The starting design was a nanobody modelled against a cupin type-2 domain-containing protein from Microbacteriaceae, which it met with its framework, CDR2 and CDR3.

Target sequence: MNSTSPSNGVVSGADIRIGTGGSRRFVGAEHGAEVSYFFVENQPGEGPGLHWHPYPETWVVIEGIASIAVGEETFVAGAGDTATGPAFIPHRFTNVGDGVLRIIGIHASATIIQTFLDED

Starting design: EVQVVESGGGLVQPGGSLRLSCAASGFTFSSRLTAMGWYRQAPGNQHERVAIIFSSGRTYYPDSVKGRFTISRDNAKNTGYLQMNSLKSEDTAVYYCATAYRLGGVFIEAYWGQGTQVTVSS

Predicted starting complex, target first:
């Protein structure tokens, strides 16, 4: 692990891994970039709760099928598809396919600011 | 061009009330609005959502304001509102109104204004 300086050109996926799964978190400010992202791997039925950011987010589906909600509007997206969500509007996605969902959520910010809604 | 103007802020004592207005132009609420929310930011803090209302009429509030704040809208006037009651010093912030519109297909854009200052002080 290199915790003292950024790499010139390549950041190892192992260095940005979240926990023990395949998901990764890239914070642009730590690596000389102006965007941040999550690479997320979800099993069928999995997905984060509703959340929002003070900046827009772009989702790119790499593998699988997602239902993406922006507010109360929902969209189905498969491999190669892109969806966007504007600043401040709550959003989420759910794996609605039979296999793994691999999706990248790109944050238009060098820092990650993420607020989840309380659920009753 | 879509424009949003927040107004109605001011200085109020603890326990007081204020009603904020969110006047929008460009797109009409009745034809395109999918969501409208009120957000606040105090110096040095991140934005906090204090209310949101969707086109379905469904609303959400965080526990910090639930029961004290009420979001509403008047589609005929293209204006949203936030009624704030039982105000506390921790409600001091700049309040922003974000309006979100369906543009074409599944594309959604959001717009907000310069904000309106609310100061709760004895």
């Amino acid at each position: 692990m290199n915790s003292t300086s950024p790499s010139n050109g390549v950041v190892s996926g192992a260095d940005i891994r979240i926990g023990t799964g395949g998901s990764r978190r890239f914070v642009g400010a730590e690596h000389g970039a102006e965007v941040s992202y999550f690479f997320v791997e979800n099993q069928p039925g999995e997905g984060p709760g509703l959340h929002w950011h003070p900046y827009p987010e772009t989702w790119v589906v790499i593998e699988g099928i997602a239902s993406i909600a922006v507010g109360e509007e929902t969209f189905v997206a498969g491999a190669g598809d892109t969806a966007t969500g504007p600043a401040f509007i709550p959003h989420r996605f759910t794996n609605v396919g039979d296999g793994v969902l691999r999706i990248i959520g790109i944050h238009a910010s060098a820092t990650i600011i993420q607020t989840f809604l309380d659920e009753d | 061009e879509v424009q949003v103007v927040e107004s109605g802020g001011g200085l109020v004592q603890p326990g007081g009330s204020l009603r904020l207005s969110c006047a929008a132009s460009g797109f009409t609420f009745s034809s395109r609005l999918t969501a409208m929310g009120w957000y606040r930011q105090a110096p040095g803090n991140q934005h906090e959502r204090v209310a949101i209302i969707f086109s379905s009429g469904r609303t959400y509030y965080p526990d910090s304001v639930k029961g004290r704040f009420t979001i509403s809208r008047d589609n005929a006037k293209n204006t949203g509102y936030l009624q704030m009651n039982s105000l506390k010093s921790e409600d001091t912030a700049v309040y922003y109104c974000a309006t979100a519109y369906r543009l074409g297909g599944v594309f959604i854009e959001a717009y907000w204004g310069q904000g309106t200052q609310v100061t709760v002080s004895s």

Residues are numbered sequentially along each chain, not by an antibody scheme. The binder's framework residues Y39, H47 and W112 gathered around target F88, with the first two also touching target W52. CDR2 faced target E72 and P90, while CDR3 lay across target V70, E73, F75 and P86.

All structures and effects on binding were computed rather than measured, with each outcome reflecting a structure prediction model's assessment of the interface. Each trial edited the current lead, the best binder up to that point.

Trial 1 combined S56T and I108P. S56 had hydrogen-bonded to target E72, and I108 had rested on target V70, E73, F75 and P86. Predicted binding was far weaker, and the model could not place the binder reliably. Proline may have removed hydrophobic contact and bent CDR3, although its effect was not separated from that of S56T.

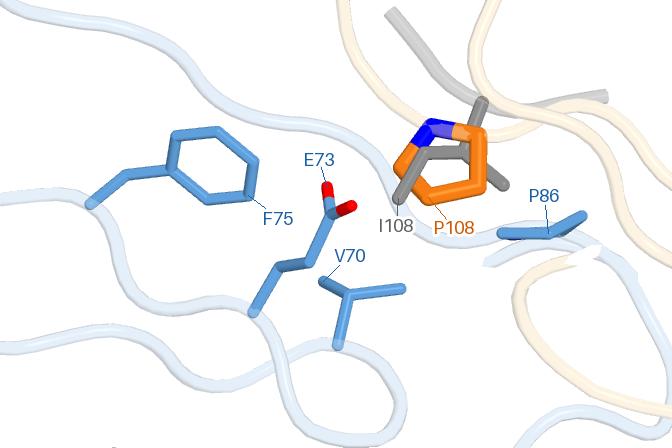
I108P beside target V70, E73, F75 and P86, with the old side chain in gray, the new one in orange and target residues in blue. In every panel, a dashed line is a polar contact in that particular model; only those that persist from model to model count as bonds in the text.

Trial 2 made F54I and A110F. The F54 ring had lain against target G71, E72 and P90, and A110 against target P86. By the model, this variant was much less likely to bind, and its position was uncertain. Losing a flat ring at 54 or crowding the interface at 110 could each have been responsible.

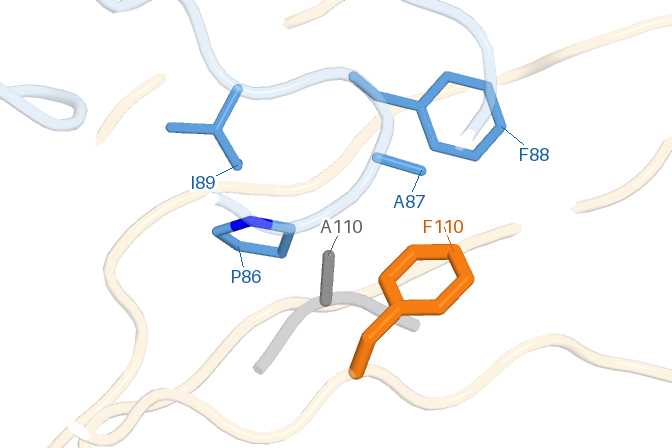
A110F beside target P86, A87, F88 and I89.

In trial 3, S56D and R102N changed a hydrogen-bond partner of target E72 and a salt-bridge partner of target E73, respectively. Predicted binding weakened, and no dependable pose emerged. Adding a negative charge and removing a positive one probably suited these two glutamates poorly.

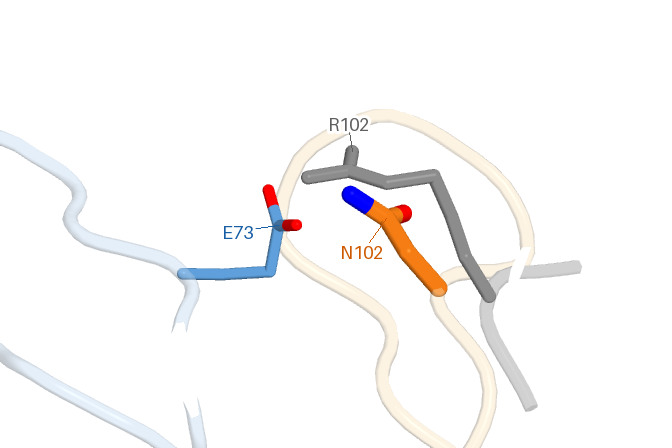
R102N beside target E73.

Trial 4 tested G104S, at a CDR3 position with no consistent target contact. Predicted binding was essentially unchanged. The serine also stayed clear of the target, which probably explained the indifference, despite new contacts from binder K66 to target D120 and binder A110 to target I89. The starting design remained the current lead.

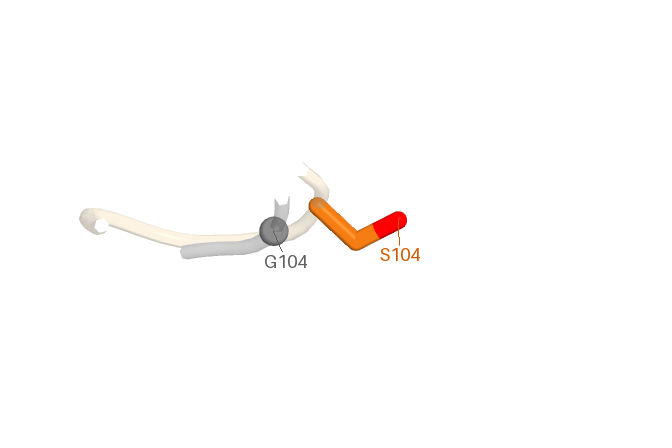
G104S, with no target residue near enough to be drawn.

Trial 5 paired F29S with A110S. F29, in CDR1, had made no lasting contact, whereas A110 had touched target P86. The variant was predicted to bind more tightly and became the current lead. S29 stayed off the target, while S110 touched target P86 and I89 and hydrogen-bonded to the backbone of target A87. Elsewhere, binder R32 gained a salt bridge to target E73 and the binder's S56 backbone bonded to target E72, while binder Q46 and V106 lost contacts. The benefit could have come from either edit, possibly through these indirect adjustments.

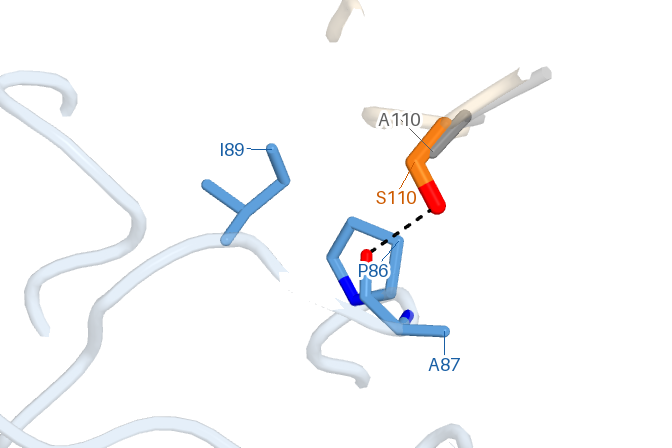
A110S beside target P86, A87 and I89.

Trial 6 introduced F54W and E109A. In the current lead, F54 lay on target G71 and E72, and E109 only grazed target P86. Predicted binding fell sharply, leaving no trustworthy pose. Tryptophan may have been too large for this loop, or E109 may have helped to shape CDR3.

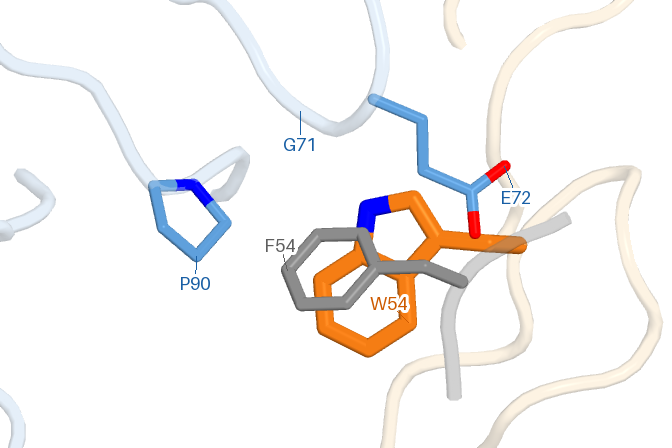
F54W beside target G71, E72 and P90.

Trial 7 made F54Y and S110F, changing the ring on target G71 and E72 and the serine against target P86, A87 and I89. The model rated the variant far less likely to bind and did not settle on a placement. As in trial 2, phenylalanine at 110 plausibly caused crowding, but again position 54 had changed with it.

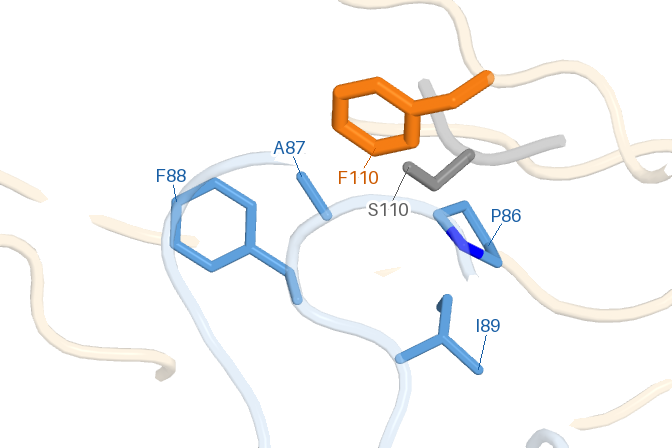
S110F beside target P86, A87, F88 and I89.

Trial 8 tested Y60D, replacing a CDR2 tyrosine that had leaned on target L117, a helix residue. Predicted binding was stronger, and the edit was carried forward. D60 hardly reached that leucine and binder S110 lost its contact with target I89, but binder R58 regained a salt bridge to target E72 seen in the starting design. The aspartate may have helped to position the nearby arginine.

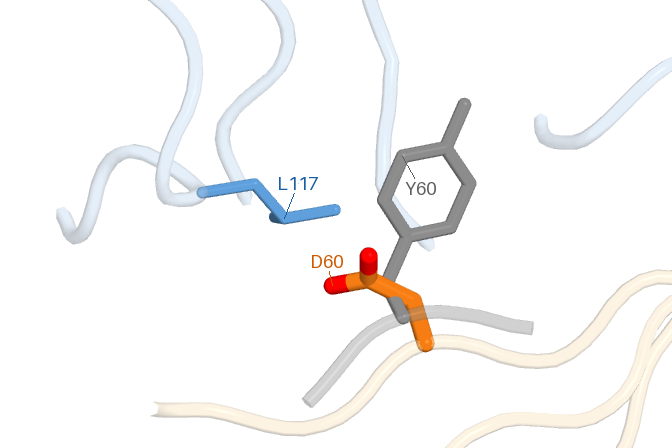
Y60D beside target L117.

Trial 9 changed CDR1 with L33I and T34N. L33 had no regular target partner, and T34 had rested against target E73. The variant was more likely to bind, by the model, and became the current lead. I33 remained out of contact, while N34 hydrogen-bonded to target E73 and the backbone of target V70. Binder S55 gained a hydrogen bond to target E72 and binder F54 touched target P90, although binder R32 lost its salt bridge and binder R102 left target F75. The asparagine amide, which can both donate and accept hydrogen bonds, was a plausible contributor, but the two edits had come together.

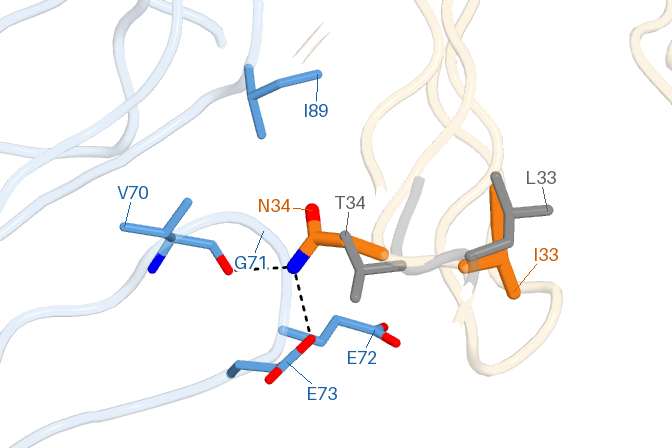
T34N and L33I beside target V70, G71, E72, E73 and I89.

Trial 10 combined N34Y and Y61K. N34 had bonded to target V70 and E73, while Y61 had no persistent contact. The result was much weaker predicted binding. The binder shifted, with Y34 lying on target E73 and I89 and bonding to the backbones of target E72 and E73; K61 remained unengaged. Binder A35 and R58 gained contacts, but binder H47 left target F88 and binder R49 left target W52 and D120. Accommodating the ring may have pulled the framework out of place.

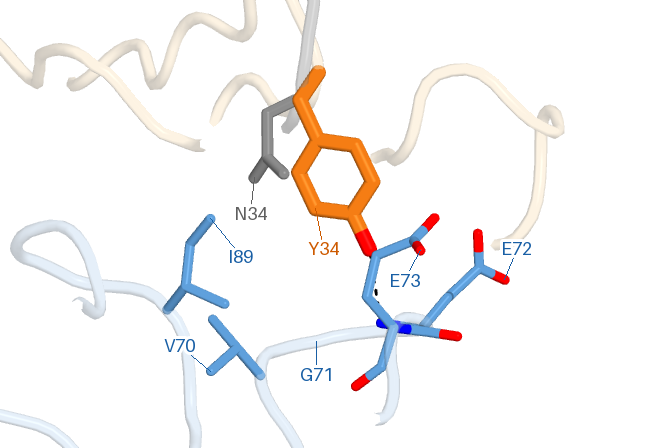
N34Y beside target V70, E72, E73 and I89, with the old binder laid onto the new pose.

Trial 11 made D60Y and I108A. D60 had only brushed target L117, whereas I108 had covered target V70, E73, F75 and P86. This variant was predicted to bind far more weakly. Y60 again rested on target L117, but A108 scarcely reached target P86, and binder S55 lost its bond to target E72. Alanine was probably too short for the largely hydrophobic patch, and undoing the edit from trial 8 may have added to the cost.

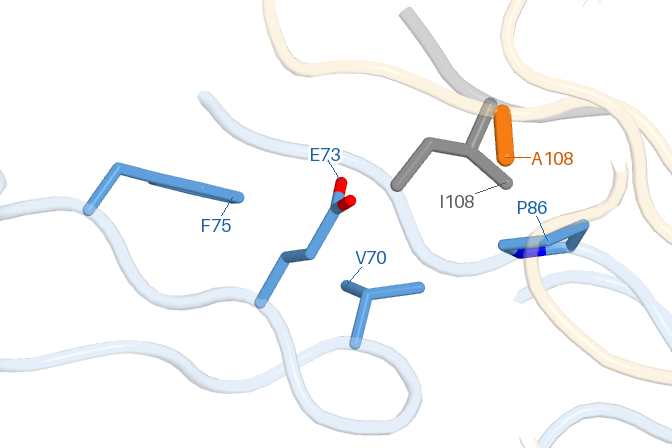
I108A beside target V70, E73, F75 and P86.

In trial 12, A98M and R102G replaced an alanine against target F88 and the arginine paired with target E73. Binding became far less likely by the model, which found no convincing arrangement. Methionine may not have fitted beside the aromatic ring, while glycine removed a charge and could have loosened CDR3.

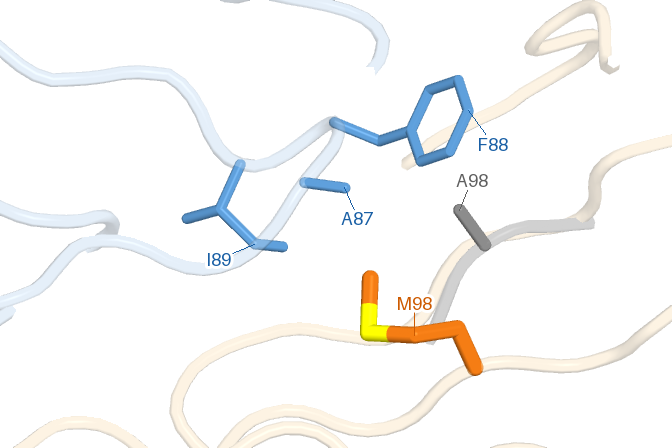
A98M beside target A87, F88 and I89.

Trial 13 tested N34I alone, at the residue bonded to target V70 and E73. Predicted binding was weaker. I34 lay against target E73 but made neither hydrogen bond. Because the two side chains are broadly similar in size, this suggested that the polar amide mattered.

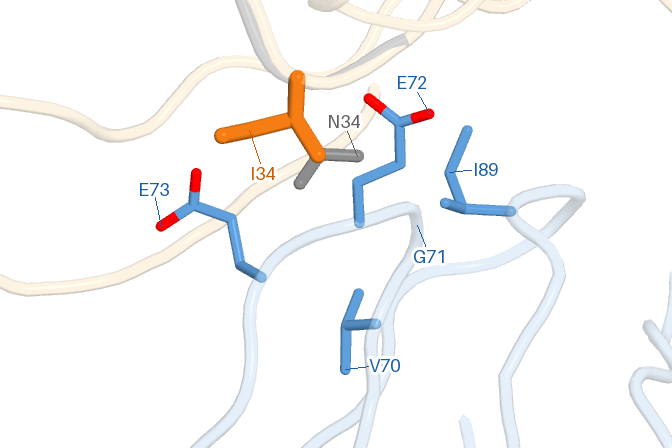
N34I beside target V70, G71, E72, E73 and I89.

Trial 14 paired I108Y with S110V. I108 had spanned target V70, E73, F75 and P86, and S110 had touched target P86 and bonded to target A87. Predicted binding dropped steeply, and the pose was too uncertain to interpret. Both replacements were bulkier, so either might have held CDR3 away from the surface.

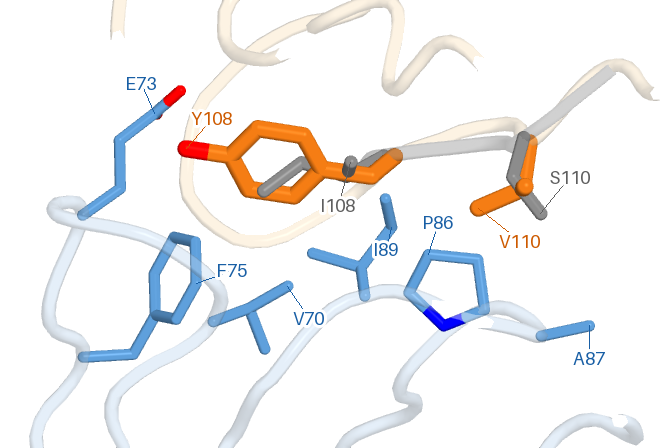
I108Y and S110V beside target V70, E73, F75, P86, A87 and I89, with the variant laid onto the earlier design's pose.

Trial 15 introduced S55N and R58F. Both old residues had engaged target E72, S55 through a hydrogen bond and R58 through a salt bridge. The model judged the variant much less likely to bind. N55 and F58 only skimmed the glutamate, and binder R49 lost contact with target L117. Depriving the carboxylate of these polar partners was the likely cause.

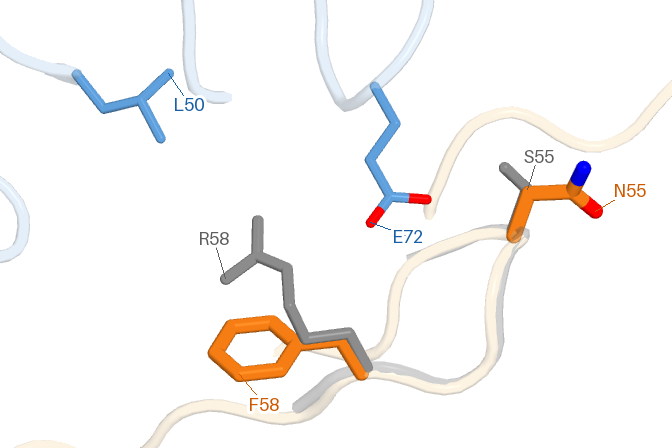
S55N and R58F beside target L50 and E72.

Trial 16 tested S110M, at the serine against target P86 and A87. Predicted binding was far weaker, with no reliable placement. This single edit supported what the paired edits had only suggested, that position 110 had little room for a large side chain.

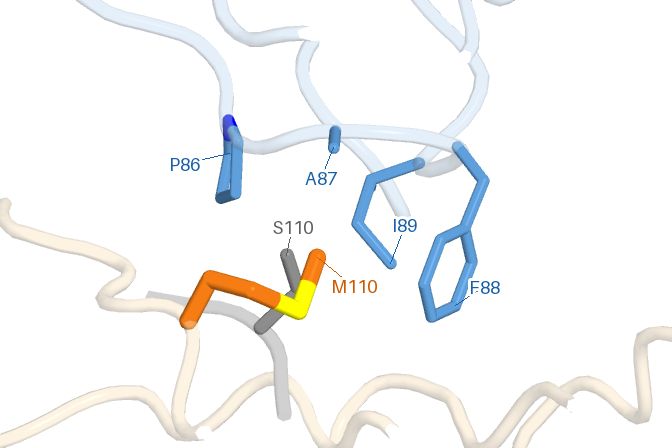
S110M beside target P86, A87, F88 and I89.

Trial 17 combined N34D and S55T. N34 had hydrogen-bonded to target V70 and E73, and S55 to target E72. The variant was predicted to bind much more weakly, and its contacts could not be assigned with confidence. Aspartate lacks the amide's hydrogen-bond donor and probably repelled target E73, although threonine's extra methyl group may also have interfered.

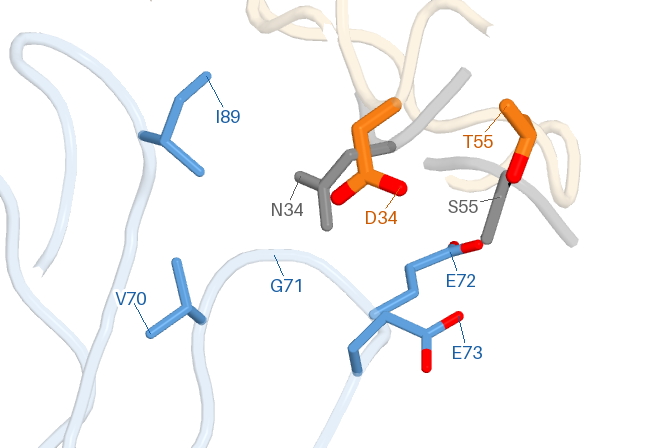
N34D and S55T beside target V70, G71, E72, E73 and I89.

Trial 18 made S110A, at the residue touching target P86 and bonded to the backbone of target A87. Predicted binding stayed about the same, and the current lead was kept. A110 retained the proline contact without the hydrogen bond. Small size therefore seemed more important than the hydroxyl, a caution against crediting that bond for the gain in trial 5.

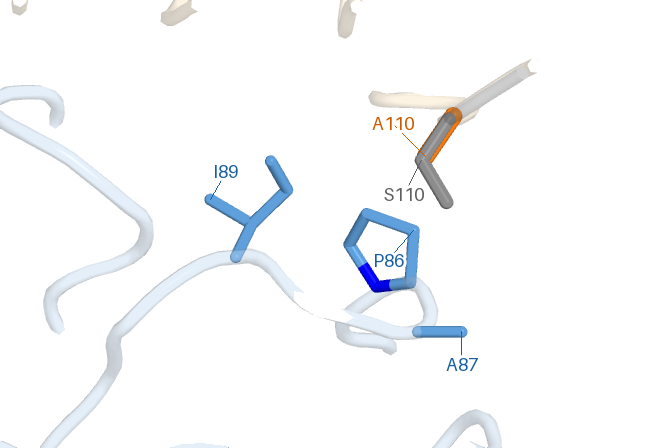
S110A beside target P86, A87 and I89.

The best design overall came from trial 9 and carried F29S, L33I, T34N, Y60D and A110S. It was predicted to bind far more tightly than the starting design, and its interface was modelled with confidence.

Final design: EVQVVESGGGLVQPGGSLRLSCAASGFTSSSRINAMGWYRQAPGNQHERVAIIFSSGRTDYPDSVKGRFTISRDNAKNTGYLQMNSLKSEDTAVYYCATAYRLGGVFIESYWGQGTQVTVSS

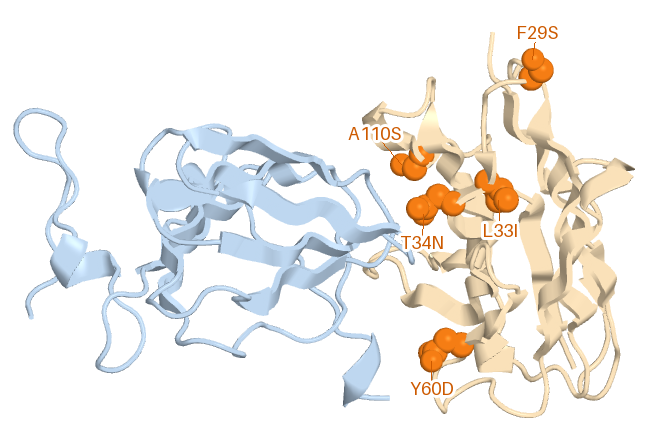
The whole final complex, with the target in pale blue, the binder in pale orange and side chains that differ from the start as orange spheres.

The predictions favored a binder that met target E72 and E73 with hydrogen-bond donors and positive charge. Binder S55, S56 and R58 surrounded the first glutamate, while binder N34 and R102 engaged the second, with asparagine preferred to isoleucine at 34. Aspartate was preferred to tyrosine at binder position 60, apparently for an indirect reason.

The target's nonpolar surface called for closely fitting side chains. Binder I108 covered target V70, F75 and P86, binder I52 and F54 met target P90, and a small serine or alanine suited binder position 110. Binder Y39, H47, R49, A98 and W112 enclosed target W52 and F88, although the framework residues among them were never edited.

The predictions argued most directly against bulk at binder position 110 and against losing the amide at 34. On the less certain evidence of paired edits, they also disfavored acidic residues at 34 or 56, removal of the arginines at 58 or 102, a larger residue at 98, and the replacements tried for F54 and I108.